# Shaping a minibinder for YfbV

The target was the terminus macrodomain insulation protein YfbV from an uncultured Tolumonas species.

Target sequence: MKSFGKTLTHGSDYSSVWPSQPELAPIFPEQRVIYLLNWGKRIIPALIVLSGCLQLQWGNAAHWPTFIASCLFALSLPVQGYYWLGRRADTQLPPSLSRWYFDINQKMNCAPSVNRPSYFDLATTLRKAFEQLDRVFLFQ

Starting minibinder: DEKIIIILILHIESTKTFWKMIKDNEEVQENYFSGKEVDYEENDKRYKRAVKKIIILLILAFIVAL

Predicted starting complex, target first:
């Protein structure tokens, strides 16, 4: 059983392995979650800094607890995103995706690495496949 | 405090929107690999609406905190 911290780390690893190909965005929620997390890395710190500066200039000291609460809640979204990615990475593929995993390995003339592939195994194989195969051939 | 409650509601709604976006896209994936027809334009519109809503809710929460 993975701890919360290990799940977050695994989610970060999965996001790094995931191939950033536009063909995957409408099919895979991973691409859309990773895109949001990348935007959140920029947007949430910017909102915190800007709001903190405004609080210092025009704020009342009594408002700092509400500002801190908003910061903590805003930061919880990326945590939830990475948590979902970590849990999904270890989830076994449903039969339809499992078939596609084995088909991709066959098209690459590679032996599948595991008999019961996870989403992480699929992501690794897809990254290799986009380097070797025609995109149309992959999605047949 | 009233502000804290409002901020909590805004962030709860943002969290709900995020998880609904995930669930909608998991459904699209299942339909694709089952051979069912997928309306990619409608799914893309739902995704963009969800992202816009999340950003607006985050900004509004920080405005309320002021």
């Amino acid at each position: 059983m993975k701890s919360f911290g290990k799940t977050l780390t695994h989610g970060s690893d999965y996001s790094s392995v995931w191939p950033s190909q536009p063909e995957l965005a409408p099919i895979f929620p991973e691409q859309r979650v990773i895109y949001l997390l990348n935007w959140g890395k920029r947007i949430i710190p910017a909102l915190i800094v800007l709001s903190g500066c405004l609080q210092l200039q025009w704020g009342n000291a009594a408002h700092w607890p509400t500002f801190i609460a908003s910061c903590l809640f805003a930061l919880s979204l990326p945590v939830q995103g990475y948590y979902w990615l970590g849990r999904r990475a270890d989830t076994q593929l449903p039969p339809s995706l499992s078939r596609w995993y084995f088909d991709i390995n066959q098209k690459m003339n590679c032996a599948p690495s595991v008999n019961r592939p996870s989403y992480f195994d699929l992501a690794t194989t897809l990254r290799k496949a986009f380097e070797q195969l025609d995109r149309v051939f992959l999605f047949q | 405090d009233e502000k804290i409650i409002i901020i909590l509601i805004l962030h709860i709604e943002s969290t709900k929107t995020f998880w609904k976006m995930i669930k909608d896209n998991e459904e699209v994936q299942e339909n694709y690999f089952s051979g069912k027809e997928v309306d990619y334009e409608e799914n893309d519109k739902r995704y963009k609406r969800a992202v816009k809503k999340i950003i607006i809710l985050l900004i509004l929460a920080f405005i309320v905190a002021l």

All structures and outcomes described here are a model's predictions, and none was measured in an experiment.

## Along the binder's first helix

The first variant, p.Asp1Glu/p.Phe18Trp/p.Tyr32Leu, was predicted to bind worse than the starting design, which remained the baseline. Binder Phe18 had rested against target Leu36, Leu77 and Gly81, and tryptophan also reached Val33 and Gln80. However, binder Leu32 only grazed target Ile27, where tyrosine had made firm contact, and binder His11 lost its hydrogen bond to target Ser70. Position 1 stayed off the interface. Either aromatic replacement could have been responsible.

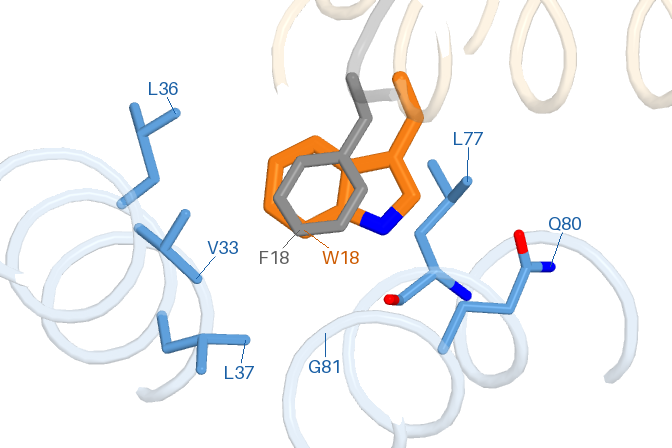
Binder p.Phe18Trp near target Val33, Leu36, Leu77 and Gln80, with the old side chain gray, the new one orange and target residues blue. In every panel, a dashed line is a polar contact in that particular model; the text goes by what most predictions agree on, which may be fewer bonds.

Next, p.Gln29Glu came out ahead in the prediction and became the baseline. Glutamine had hydrogen-bonded to target Arg88. Glutamate, similar in shape but negatively charged, formed a salt bridge with it and added hydrogen bonds to target Tyr119 and, backbone to backbone, target Ile27. These probably outweighed any repulsion from the target's nearby Glu30.

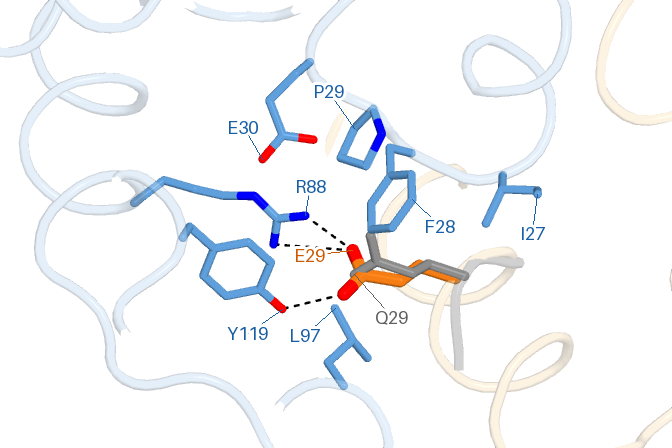
Binder p.Gln29Glu among target Ile27, Phe28, Glu30, Arg88 and Tyr119.

With p.Lys3Arg/p.Ser14Ala/p.Leu57Asn, predicted binding was stronger, and all three mutations joined Glu29 in the baseline. Binder Lys3 had only brushed target His63 and Thr66, whereas arginine lay against His63 and hydrogen-bonded to it. Binder Ala14 and Asn57 made no lasting target contact, although alanine generally favors a helix more than serine does. Since the mutations came together, none can take the credit alone.

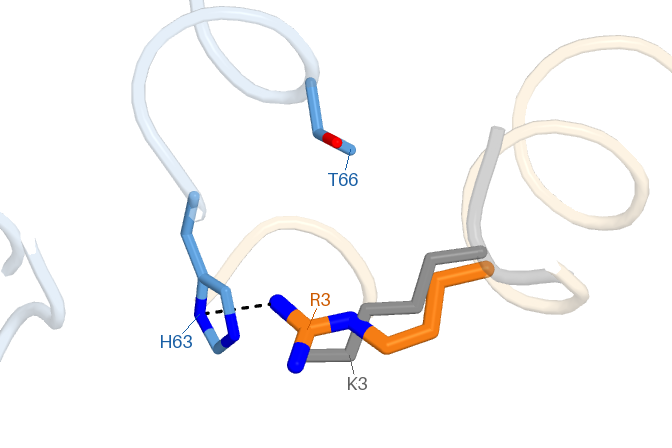
Binder p.Lys3Arg beside target His63 and Thr66.

## Across both helices and the tail

The variant p.Ile4Leu/p.Asn25Leu/p.Leu66Gln left predicted binding about the same and was not kept. Binder Leu4 gained contact with target Thr66, while Leu25 still touched target Arg32 but lacked asparagine's hydrogen bond. At the binder's tail, Gln66 exchanged a nonpolar contact with target Leu54 for a hydrogen bond to target Ser51. These changes may have canceled out, or each may have mattered little.

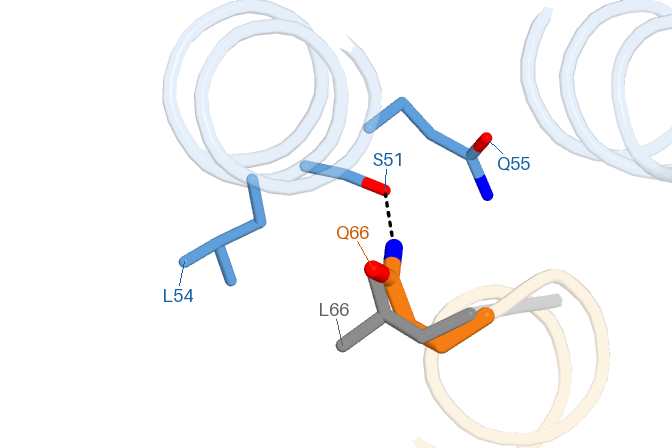
Binder p.Leu66Gln with target Ser51, Leu54 and Gln55.

In the second helix, p.Tyr47Pro brought a large predicted loss. Tyrosine had lain along target Arg32 and hydrogen-bonded to its backbone, and proline kept the contact without the bond. Binder Asn25 also lost its hydrogen bond to that arginine, while the binder's positively charged Lys48 came close to it. Proline lacks the backbone NH that a helix relies on, so local distortion probably compounded the missing tyrosine.

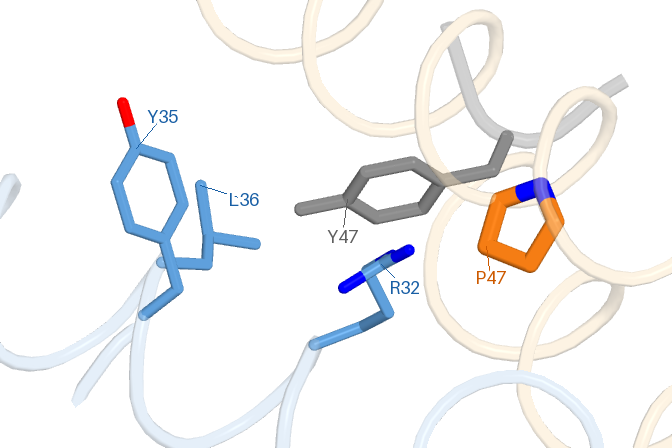
Binder p.Tyr47Pro near target Arg32, Tyr35 and Leu36.

The combination p.Leu8Gly/p.Ile59Val/p.Phe62Tyr was less likely to bind, by the model. Shortening binder residues 8 and 59 removed their contacts with target Phe73 and Leu47, respectively. Binder Phe62 had occupied a largely nonpolar pocket formed by target Leu47, Ile48, Ser51, Phe67, Ser70, Cys71 and Ala74. Tyrosine stayed there but lost Ile48 and Ala74. Thinner hydrophobic packing is a plausible cause, though the added hydroxyl's share is unknown.

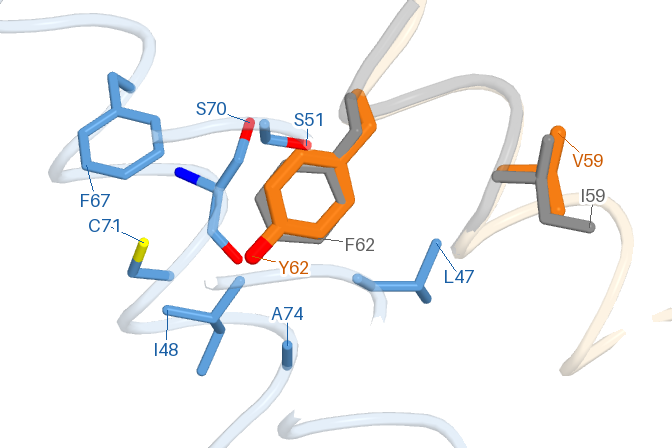
Binder p.Phe62Tyr and p.Ile59Val with target Leu47, Ile48, Phe67 and Ala74.

## Around the target's Pro26 to Arg32 stretch

On its own, p.Asn25Leu made no appreciable difference to predicted binding, so asparagine stayed. Leucine preserved the contact with target Pro29 and leaned against target Arg32 instead of hydrogen-bonding to it. That bond therefore seemed dispensable, at least when packing replaced it.

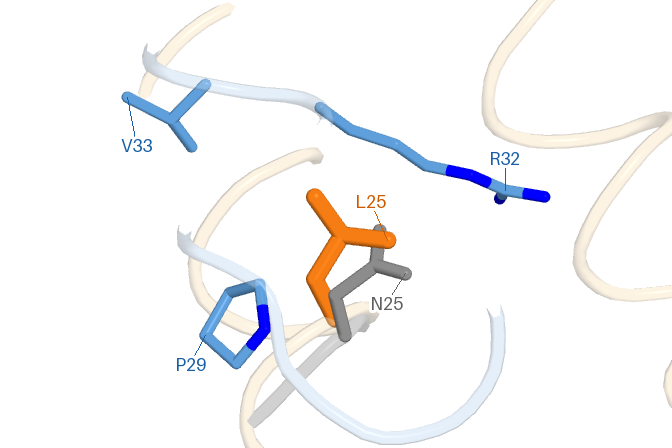
Binder p.Asn25Leu beside target Pro29, Arg32 and Val33.

The mutation p.Val28Leu came out level with the baseline in the prediction and was set aside. Valine had scarcely reached target Pro26 and Ile27, and the longer leucine settled against Ile27. Binder Asn43 also gained a hydrogen bond to target Arg32. The contacts do not explain why these additions brought no benefit.

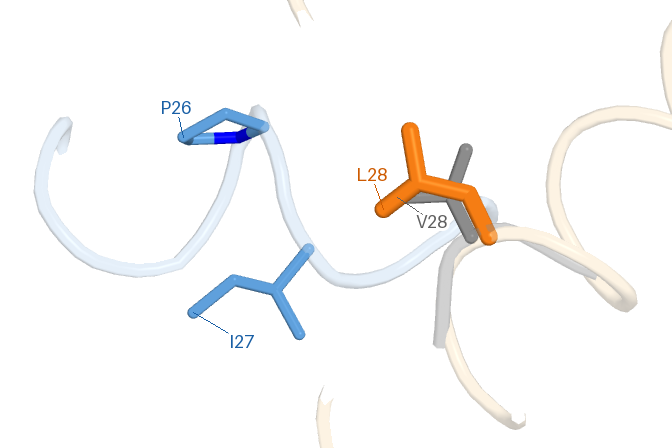
Binder p.Val28Leu next to target Pro26 and Ile27.

For p.Tyr40Phe, predicted binding was essentially unchanged, and the baseline stood. The ring, on the binder's second helix, still met target Pro26 and now touched Ile27 as well. Tyrosine's hydroxyl apparently contributed little here.

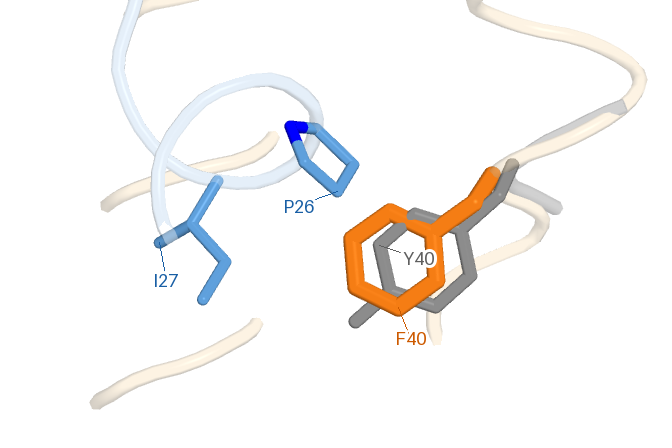
Binder p.Tyr40Phe with target Pro26 and Ile27.

## The two ends of the interface

The variant p.Arg3Lys/p.Ile9Ala/p.Ile55Val was predicted to bind about as well as the baseline and was not carried forward. Binder Lys3 kept a hydrogen bond to target His63, Val55 still reached target Trp39, and position 9 remained off the interface. Lysine thus appeared able to stand in for arginine in this setting, a further reason not to attribute the earlier predicted gain to binder Arg3 alone.

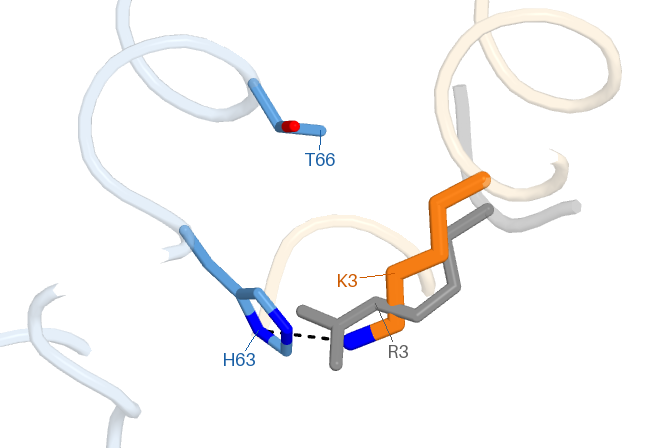
Binder p.Arg3Lys near target His63 and Thr66.

At the far end of the first helix, p.Phe33Ile was neutral in the prediction, and phenylalanine was retained. Its ring had spanned target Ile27, Phe28, Leu97 and Trp100, of which isoleucine reached only Leu97. Binder Glu26 also lost its salt bridge to target Arg88, while binder Glu29 was no longer close to the like charge of target Glu30. A smaller hydrophobic residue may suffice here, or reduced repulsion may have offset the losses.

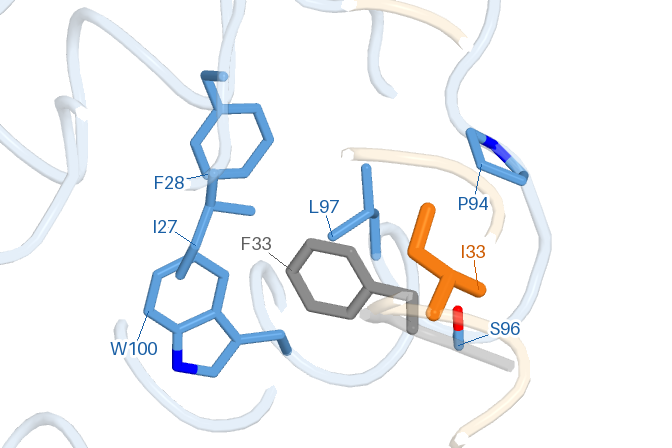
Binder p.Phe33Ile among target Ile27, Phe28, Leu97 and Trp100.

## Along the binder's second helix

Predicted binding was weaker with p.Ala61Phe. Alanine had made only glancing contact with target Ser70. Phenylalanine reached target Phe73 and Ala74, and its backbone hydrogen-bonded to Ser70. Meanwhile, binder His11 lost its hydrogen bonds to Ser70 and its contact with Ala74, bonding to target Ser76 instead. The ring seems to have competed for a surface that the binder already covered.

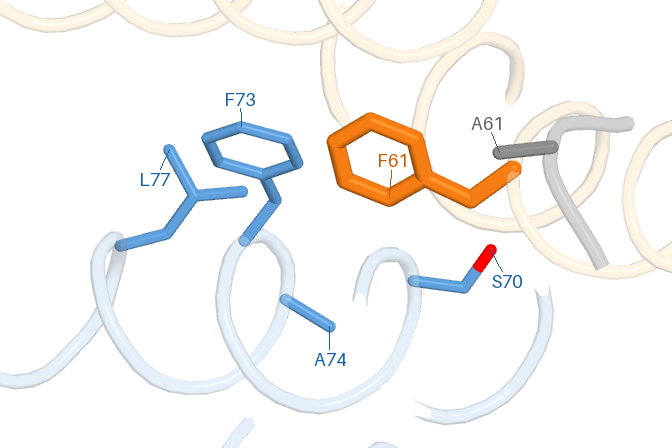
Binder p.Ala61Phe near target Ser70, Phe73, Ala74 and Leu77.

The variant p.Asp44Glu/p.Phe62Val/p.Leu66Asn came out behind in the prediction. Binder Glu44 preserved the salt bridge with target Arg32, and Asn66 traded contacts with target Leu54 and His63 for hydrogen bonds to target Ser51 and Gln55. Binder Val62 touched only target Leu47 in the pocket that phenylalanine had filled. The vacated pocket is the likeliest explanation, although that mutation was not tested alone.

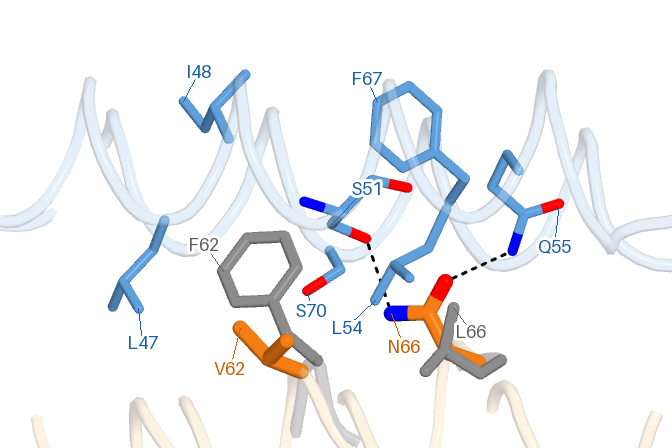
Binder p.Phe62Val and p.Leu66Asn with target Leu47, Ser51, Leu54, Gln55 and Phe67.

A binder carrying p.Asn43Trp was predicted to bind worse. Asparagine had hardly met target Arg32, whereas tryptophan rested against it and hydrogen-bonded to the backbone of target Pro26. Binder Asn25 lost its bond to target Arg32, and binder Phe33 lost contact with target Ile27. Both losses had been tolerated in other variants, so the contacts leave the cause unclear, though crowding by the bulky ring is possible.

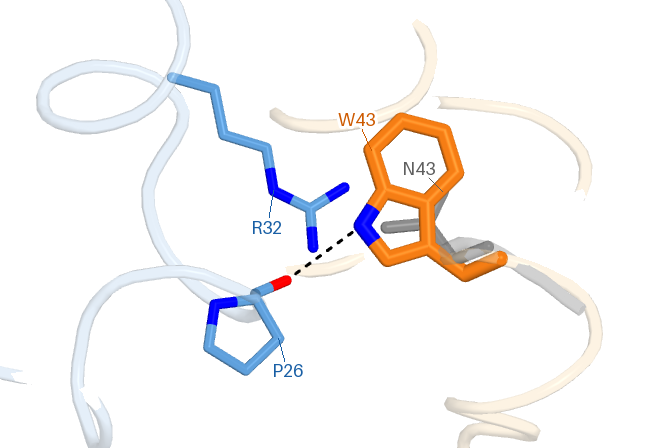
Binder p.Asn43Trp beside target Pro26 and Arg32.

## The surface around target Trp84

With p.Phe18Tyr/p.Glu26Phe/p.Ile55Leu, predicted binding was far weaker. Binder Tyr18 brought a hydroxyl into a mostly nonpolar patch and lost contact with target Leu77. Binder Phe26 still touched target Trp84 but could supply neither glutamate's hydrogen bond to it nor the salt bridge to target Arg88. Binder Leu55 kept the contact with target Trp39. Positions 18 and 26 are the likelier causes, although the salt bridge had disappeared without penalty in p.Phe33Ile.

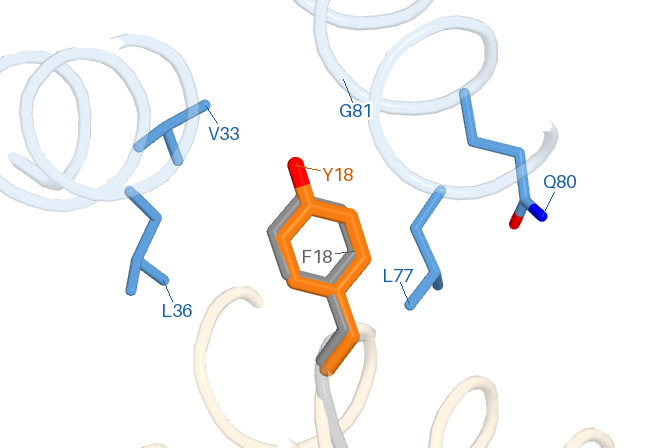
Binder p.Phe18Tyr among target Val33, Leu36, Leu77, Gln80 and Gly81.

The variant p.Trp19Ser/p.Asn25Val/p.Phe33Ser fell far behind in the prediction. Binder Trp19 had hydrogen-bonded to target Gln80 and lain against target Trp84, and serine did neither. Binder Ser33 only skimmed target Ser96 and Leu97, while Val25 touched target Pro29 without bonding to Arg32. Replacing large aromatic residues with small polar ones probably removed too much buried surface, but their separate effects are unknown.

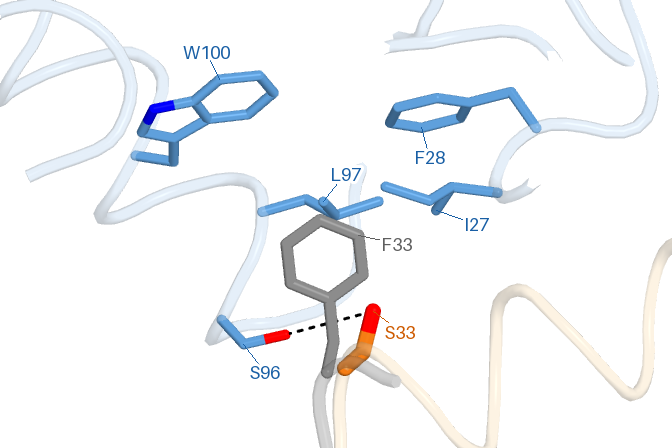
Binder p.Phe33Ser near target Ile27, Phe28, Ser96, Leu97 and Trp100.

## The whole interface

The best design carried p.Lys3Arg/p.Ser14Ala/p.Gln29Glu/p.Leu57Asn. It was predicted to bind far better than the starting design, and the model was confident in its interface.

Final sequence: DERIIIILILHIEATKTFWKMIKDNEEVEENYFSGKEVDYEENDKRYKRAVKKIIINLILAFIVAL

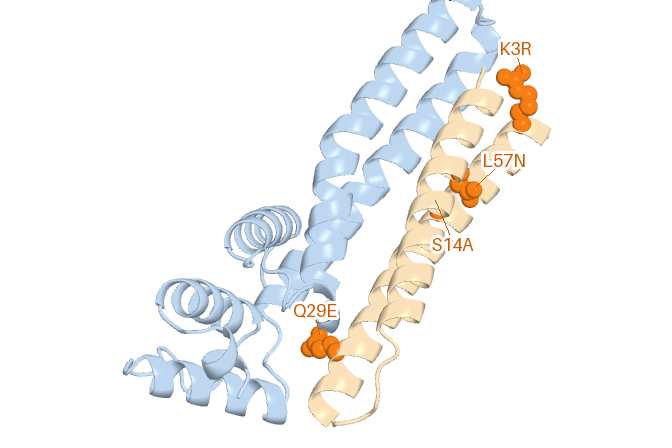
The final complex, with the target pale blue, the binder pale orange and side chains that differ from the start shown as orange spheres.

The predictions favor a long hydrophobic binding face with well-placed polar partners. Its aromatic anchors appear to be binder Phe62 in the pocket around target Leu47 and Phe67, Phe18 against target Leu36 and Leu77, and Trp19 against target Gln80 and Trp84. Every variant that replaced one of them came out behind, though always with other mutations present. Binder Leu8 and Ile59 extend the nonpolar face.

The clearest polar preference is glutamate at binder position 29, facing target Arg88 and Tyr119. The predictions also support keeping binder Glu26 beside target Trp84, and Tyr47 and an acidic residue 44 beside target Arg32. Binder His11 lost its hydrogen bonding to target Ser70 in several weaker variants but also in a neutral one, so its importance is less certain. There is more freedom at binder positions 3 (arginine or lysine), 25 (asparagine or leucine), 28 (valine or leucine), 33 (phenylalanine or isoleucine) and 40 (tyrosine or phenylalanine).

The modelled outcomes argue against proline at binder position 47, against shrinking the aromatic anchors or making them more polar, and against bulky rings at positions 43 and 61, where new contacts came at the expense of existing ones.